The starting design was a 90-residue minibinder that laid two helices across the β-strands of its target, a cupin type-2 domain-containing protein from a marine metagenome.

Target sequence: MTEPKDLPYTIRGRELIARTDGLKVQILTLAAGEEIPWHSHTIIDDDFFCMEGPMIIETRRPGGAQQLKPGQTFKVPSGQPHRVTGVVGGSCRFLLVQGIGEHDWVPE

Starting binder sequence: NEEEEEEAAKKAERLFNQMIKFLRRQVKRRKKKIKAYKKKEKNEKGKDEDGDSDVEDIDKLLEKIVSYLRKEMIEELKAAREEEEEEEEQ

Here is the predicted structure of the unmutated complex.
Amino acid sequence: MTEPKDLPYTIRGRELIARTDGLKVQILTLAAGEEIPWHSHTIIDDDFFCMEGPMIIETRRPGGAQQLKPGQTFKVPSGQPHRVTGVVGGSCRFLLVQGIGEHDWVPE
Amino acid sequence: NEEEEEEAAKKAERLFNQMIKFLRRQVKRRKKKIKAYKKKEKNEKGKDEDGDSDVEDIDKLLEKIVSYLRKEMIEELKAAREEEEEEEEQ
Repeated sequence: MTEPKDLPYTIRGRELIARTDGLKVQILTLAAGEEIPWHSHTIIDDDFFCMEGPMIIETRRPGGAQQLKPGQTFKVPSGQPHRVTGVVGGSCRFLLVQGIGEHDWVPE
Repeated sequence: NEEEEEEAAKKAERLFNQMIKFLRRQVKRRKKKIKAYKKKEKNEKGKDEDGDSDVEDIDKLLEKIVSYLRKEMIEELKAAREEEEEEEEQ
């Protein structure tokens, strides 16, 4: 496990489906009111697939907000700050695919 | 009712198919990176099998993920059907 044990947030669910040197696939579930706070990764990209939504991925540099319905996807490149929530503080569930390289979590 | 169950199953199947297409794209991208990474390491295996074993490992991983996701979808549909049958017995 390359992620810190004490991430600065708590979410309803995090299921690790598969992991290799080149691929990590998880399903994350945010209950109402939960969030993944602003952060970035130094090396890996995040690829999202919305399973239950709608969900919002906010970014900086460049700034933006991407709303995803089930079936829609979005990629956050390494180094880009982002934050994940459900629309209007609702719940959401998504598949997260991460890539090759060291996995970290940099608070922004 | 049966019409609602059929529509729910169709929606779940469409979402599942979309997930699988997404995962196949991610695996394809990883295959290229893994091949590039191993060429850079250059350990002498002296092997130029075009990374056949690496491709099989990734394809097996994809099969595992697909199998897991399919099982989850089936269990969710089964649970929904059982819940509806219990309500009808009331």

On binder helix 1, Leu15, Met19, Phe22 and Leu23 covered a largely hydrophobic target surface including Val25, Phe49, Met51, Leu95 and Val97, while binder Arg29 paired with target Asp47. Helix 2 lay over target Ile17 and Ala18, with binder Tyr68 hydrogen-bonded to target Glu15. All structures and effects described here came from computing and comparing predicted interfaces, not from measurement.

## Mutant 1

Mutating binder leucine 61 to alanine and glutamate 76 to aspartate was predicted to boost binding. Both helix 2 side chains became shorter: Ala61 only grazed target Ala18, Thr20 and Leu23, where leucine had packed, and Asp76 lost the salt bridge to target Arg93. Binder Glu72 took over that bridge, though the contacts do not clearly explain the gain. This mutant became the current lead.

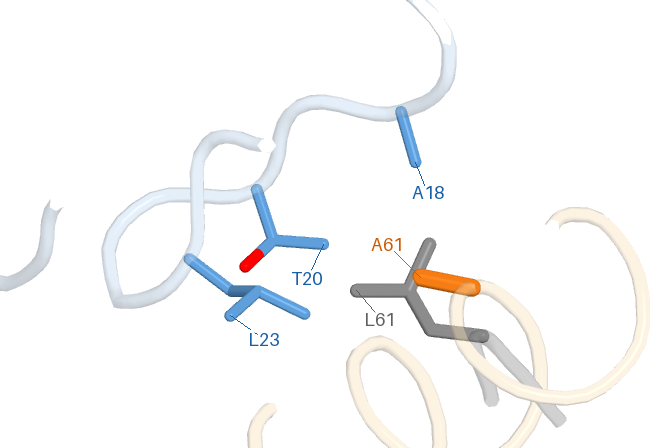
Leucine 61 to alanine beside target Ala18, Thr20 and Leu23, with the old side chain gray, the new one orange and target residues blue. In every panel, a dashed line is a polar contact in that particular model; the text counts only contacts that most of the models share.

## Mutant 2

With methionine 19 to leucine and phenylalanine 22 to leucine, the modelled interaction got much weaker. These helix 1 residues had together covered target Phe49, Met51, Leu95 and their neighbours. The mutant could not be placed reliably, suggesting that hydrophobicity alone was not enough here.

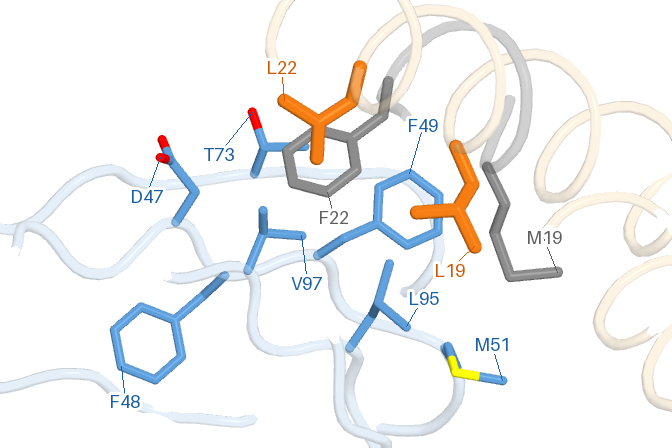
Phenylalanine 22 to leucine and methionine 19 to leucine near target Phe49, Met51 and Leu95.

## Mutant 3

Phenylalanine 22 to leucine, paired with glutamine 26 to isoleucine, was predicted to diminish binding. Binder Ile26 kept glutamine's contacts with target Asp47 and Val97. Binder Leu22 still reached target Phe49 and Thr73 but lost Asp47, Phe48, Leu95 and Val97, so the missing ring was the likelier cause.

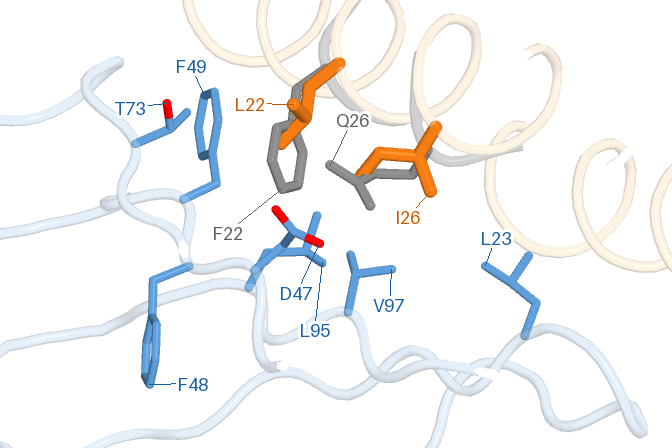
Phenylalanine 22 to leucine and glutamine 26 to isoleucine near target Asp47, Phe49 and Val97.

## Mutant 4

Glutamine 18 to histidine and valine 27 to tryptophan weakened the modelled interaction. On helix 1, His18 stayed against target Phe49, and Trp27 packed against target Leu23, which valine had only brushed. Binder Leu23, however, lost target Val25. The bulky indole may have shifted the helix, but neither mutation was tested alone.

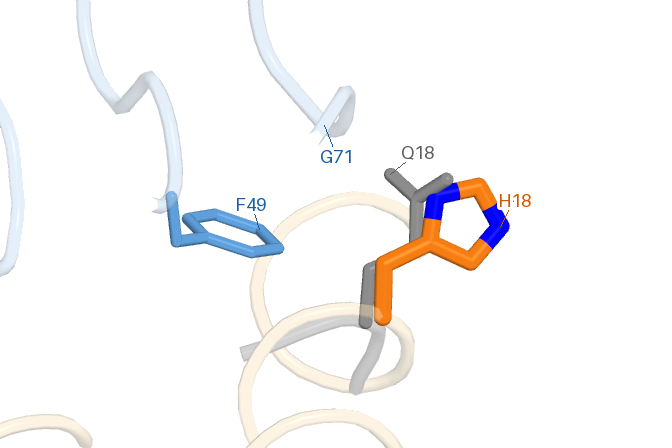
Glutamine 18 to histidine beside target Phe49 and Gly71.

## Mutant 5

Valine 27 to methionine with arginine 29 to histidine left predicted binding about the same. Binder His29 gave up the salt bridge to target Asp47, while binder Met27 settled against target Leu23 and binder Lys33 paired with target Asp45. Gains and losses may have cancelled, and the current lead was kept.

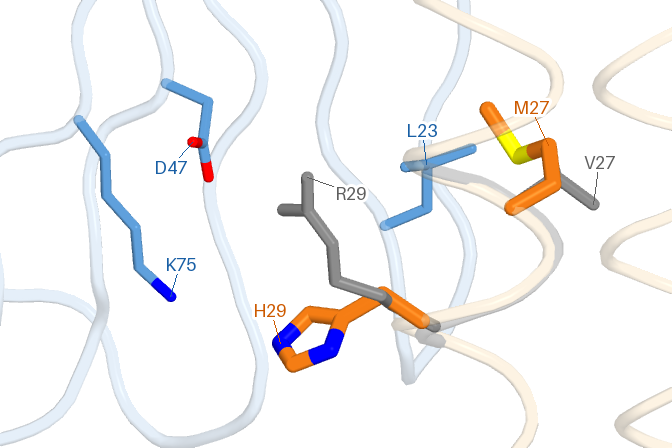
Arginine 29 to histidine and valine 27 to methionine near target Leu23, Asp47 and Lys75.

## Mutant 6

Changing phenylalanine 22 to isoleucine and valine 27 to glutamate was predicted to diminish binding sharply. No dependable pose emerged. Branched isoleucine probably could not reproduce the ring's reach across target Phe49, Leu95 and Val97, and glutamate put a charge where valine had skimmed the nonpolar target Leu23.

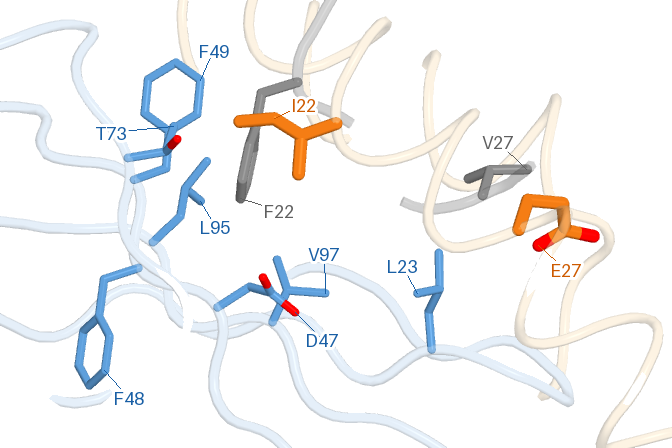
Phenylalanine 22 to isoleucine and valine 27 to glutamate near target Leu23, Phe49 and Leu95.

## Mutant 7

After phenylalanine 22 to methionine and arginine 30 to leucine, the modelled interaction was far weaker. Binder Arg30 had paired with target Asp47, which binder Phe22 also touched. The mutant's placement was uncertain, but flexible methionine may have been a poor substitute for a flat, rigid ring.

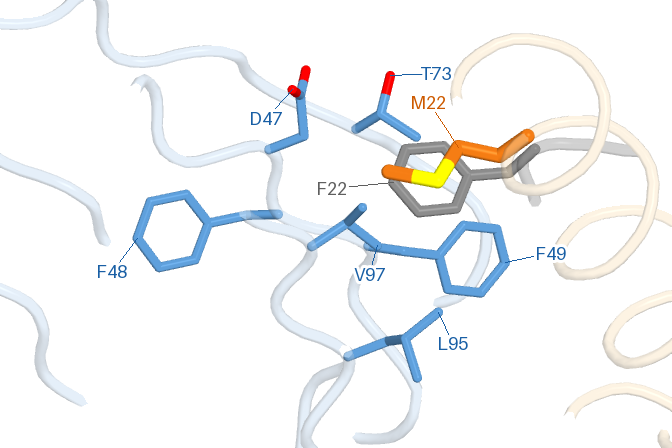
Phenylalanine 22 to methionine among target Asp47, Phe49, Leu95 and Val97.

## Mutant 8

Arginine 29 to leucine, arginine 30 to isoleucine and glutamate 72 to arginine together made the modelled interaction stronger. Helix 1 lost its salt bridges to target Asp47: Leu29 made no lasting contact, and Ile30 rested on target Gly99. On helix 2, Arg72 turned a like-charge approach to target Glu15 into a salt bridge and packed against target Ile27, although it now sat near the positive target Arg93.

The new packing and pairing may have outweighed the lost bridges, which often contribute little when exposed to water. All three mutations entered the current lead.

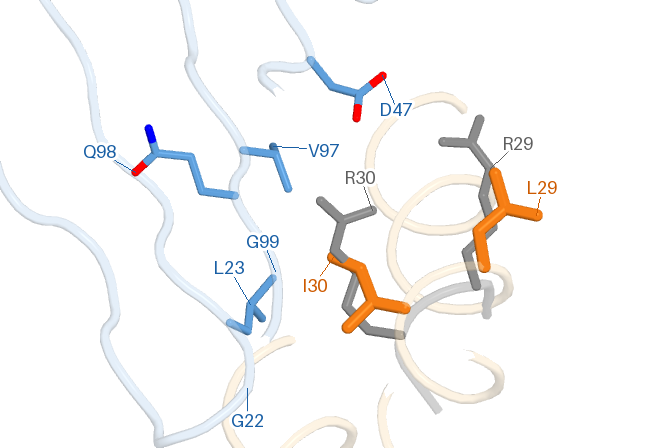
Arginine 30 to isoleucine and arginine 29 to leucine near target Leu23, Asp47 and Gly99.

## Mutant 9

Phenylalanine 22 to leucine with isoleucine 34 to methionine was predicted to diminish binding greatly. Of the ring's target partners, binder Leu22 retained only Phe49. Further along helix 1, Met34 kept target Ile100 but lost target Gly22, so packing thinned on both the strands and the loops.

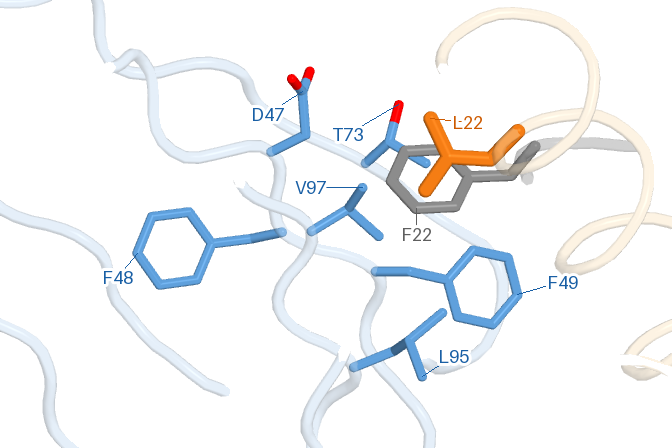
Phenylalanine 22 to leucine among target Phe49, Thr73, Leu95 and Val97.

## Mutant 10

Combining phenylalanine 22 to isoleucine, isoleucine 58 to glutamine and alanine 61 to leucine made the modelled interaction much weaker. Besides removing the ring, this put a polar amide where binder Ile58 had covered target Gly22 and Leu23. Without a trustworthy pose, the loss could not be traced to particular contacts.

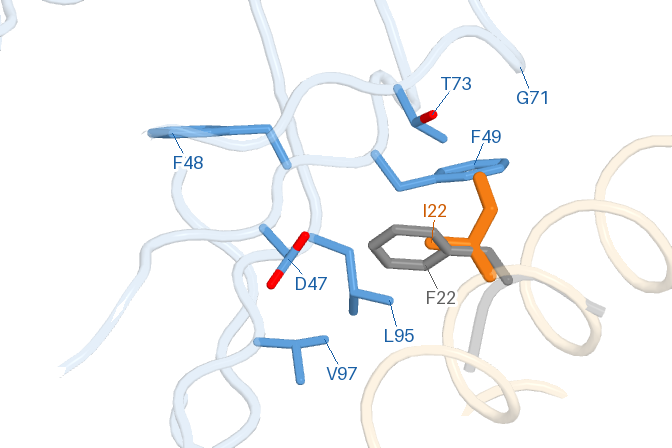
Phenylalanine 22 to isoleucine, overlaid on the current lead's pose, near target Phe49, Thr73 and Leu95.

## Mutant 11

Leucine 23 to methionine and isoleucine 58 to leucine made no appreciable difference to predicted binding. Binder Met23 kept target Val25 and Leu95 and added Val97, while binder Leu58 held target Leu23 but lost Gly22. Both sites seemed to tolerate a similar hydrophobic residue. Neither mutation was carried forward.

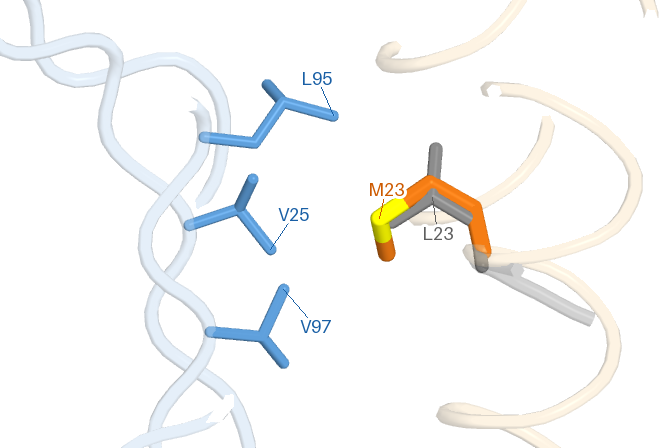
Leucine 23 to methionine beside target Val25, Leu95 and Val97.

## Mutant 12

Alanine 12 to lysine, isoleucine 30 to arginine and aspartate 57 to glycine were predicted to diminish binding. Binder Arg30 traded packing on target Gly99 for a salt bridge to target Asp47, and binder Phe22 lost target Phe48. The other mutated positions had little or no target contact before or after, though glycine could have destabilized helix 2.

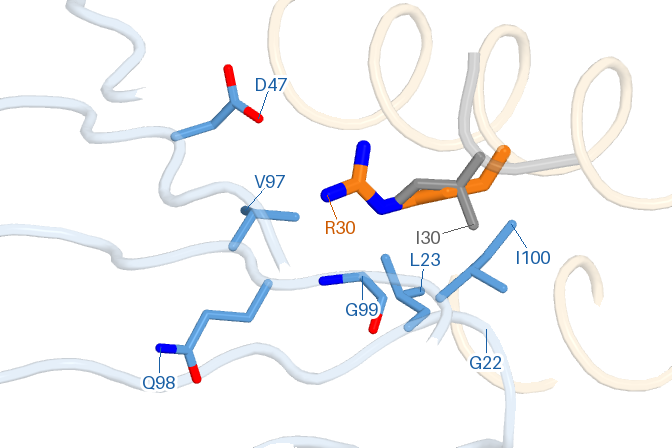
Isoleucine 30 to arginine near target Asp47 and Gly99.

## Mutant 13

With glutamine 18 to valine, methionine 19 to phenylalanine and phenylalanine 22 to valine, predicted binding fell steeply. The original residues had all touched target Phe49, and the mutant found no convincing position. A ring at binder position 19 apparently could not replace the one removed a helical turn away.

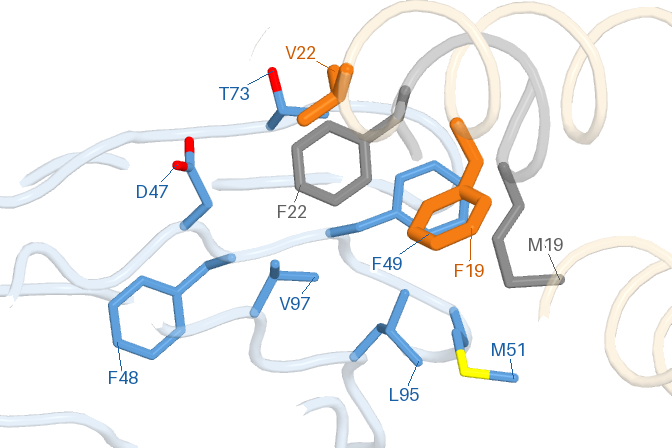
Phenylalanine 22 to valine and methionine 19 to phenylalanine near target Phe49, Met51 and Leu95.

## Mutant 14

Glutamine 18 to leucine and lysine 38 to alanine left the modelled interaction essentially unchanged. Binder Leu18 lay against target Phe49 as glutamine had, and binder Ala38 lost only a glancing contact with target Ile100. Neither original side chain appeared essential, and the current lead stood.

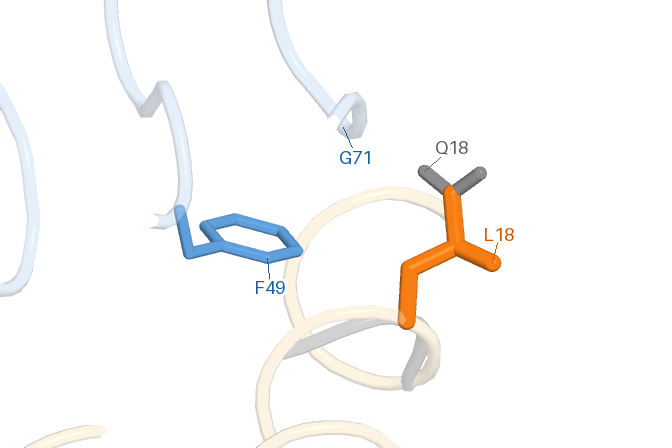
Glutamine 18 to leucine beside target Phe49 and Gly71.

## Mutant 15

Mutating isoleucine 30 to glutamate and isoleucine 34 to tyrosine was predicted to boost binding. Binder Glu30 kept target Gly99 and, along with binder Val27, now packed against target Leu23. Binder Tyr34 retained target Gly22 and Ile100 and extended to Asp21. Broader coverage of these loops plausibly outweighed placing glutamate near the negative target Asp47. Both mutations joined the current lead.

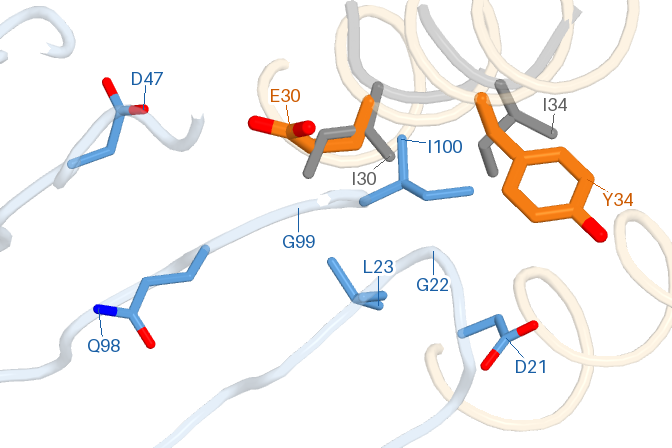
Isoleucine 30 to glutamate and isoleucine 34 to tyrosine near target Asp21, Leu23, Gly99 and Ile100.

## Mutant 16

Leucine 15 to valine, glutamate 30 to arginine and aspartate 54 to isoleucine greatly weakened the modelled interaction. Binder Arg30 gained a salt bridge to target Asp47 and a hydrogen bond to the backbone of target Val97, and binder Ile54 replaced a like-charge approach to target Asp21 with packing. However, the shorter binder Val15 lost target Met51 and Pro70, binder Val27 lost target Leu23, and binder Tyr34 lost target Asp21. That lost packing may have mattered more than the new contacts.

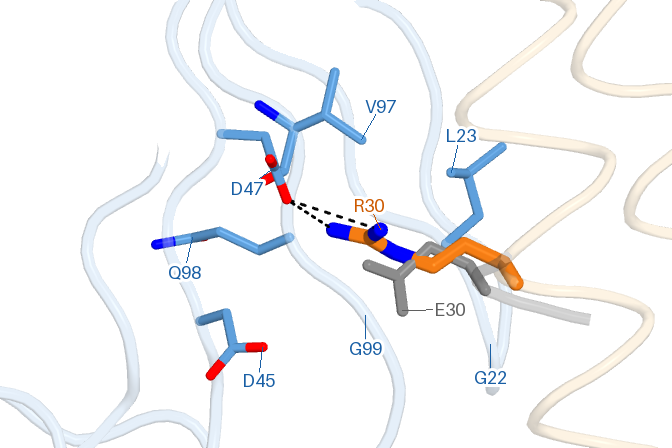
Glutamate 30 to arginine near target Asp47, Val97, Gln98 and Gly99.

## Mutant 17

Glutamine 18 to asparagine, phenylalanine 22 to threonine and arginine 72 to valine were predicted to diminish binding severely. Binder Thr22 reached only target Phe49 and Thr73, while binder Asn18 and Val72 made no stable contact, ending the salt bridge to target Glu15. Binder Leu15 also lost its packing, suggesting that helix 1 had shifted.

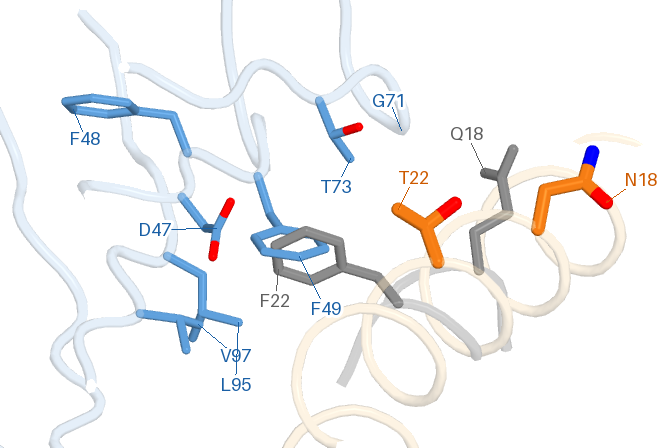
Phenylalanine 22 to threonine and glutamine 18 to asparagine near target Phe49, Thr73 and Leu95.

## The final design

Mutant 15 was the best overall, with a modelled interaction far stronger than that of the starting design. It carried arginine 29 to leucine, arginine 30 to glutamate, isoleucine 34 to tyrosine, leucine 61 to alanine, glutamate 72 to arginine and glutamate 76 to aspartate.

Final binder sequence: NEEEEEEAAKKAERLFNQMIKFLRRQVKLEKKKYKAYKKKEKNEKGKDEDGDSDVEDIDKALEKIVSYLRKRMIEDLKAAREEEEEEEEQ

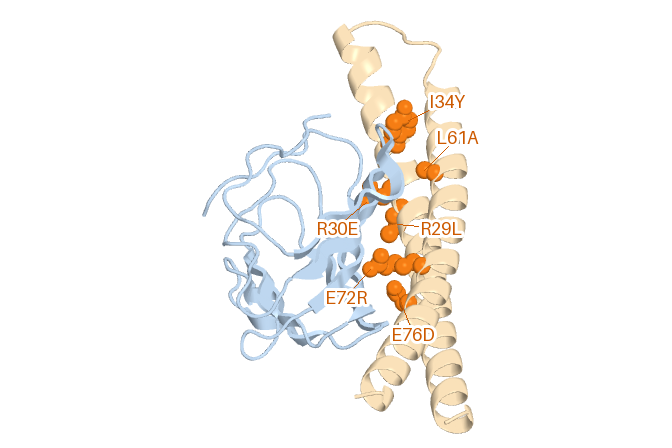
The whole final complex, with the target pale blue, the binder pale orange and side chains that differ from the start as orange spheres.

The predictions favored a binder built around Phe22, whose ring spanned the target strands around Phe49, Thr73, Leu95 and Val97. Every mutant that replaced it fared worse, although each also carried other mutations. Around it, binder positions 15, 19 and 23 suited hydrophobic side chains with enough reach, such as Leu15, Met19 and either leucine or methionine at 23.

Toward the target loops, the favored binder combination was Glu30 with a broad aromatic Tyr34. On helix 2, it was hydrophobic residues at 58 and 65, a small Ala61, and Tyr68 and Arg72 facing target Glu15. These preferences came from grouped mutations, and positions 65 and 68 were never varied.

The predictions argued against non-aromatic replacements at binder position 22 and, less directly, against shortening Leu15 or restoring arginine at 30. A salt bridge to target Asp47 appeared dispensable, and was not worth gaining at the expense of close packing.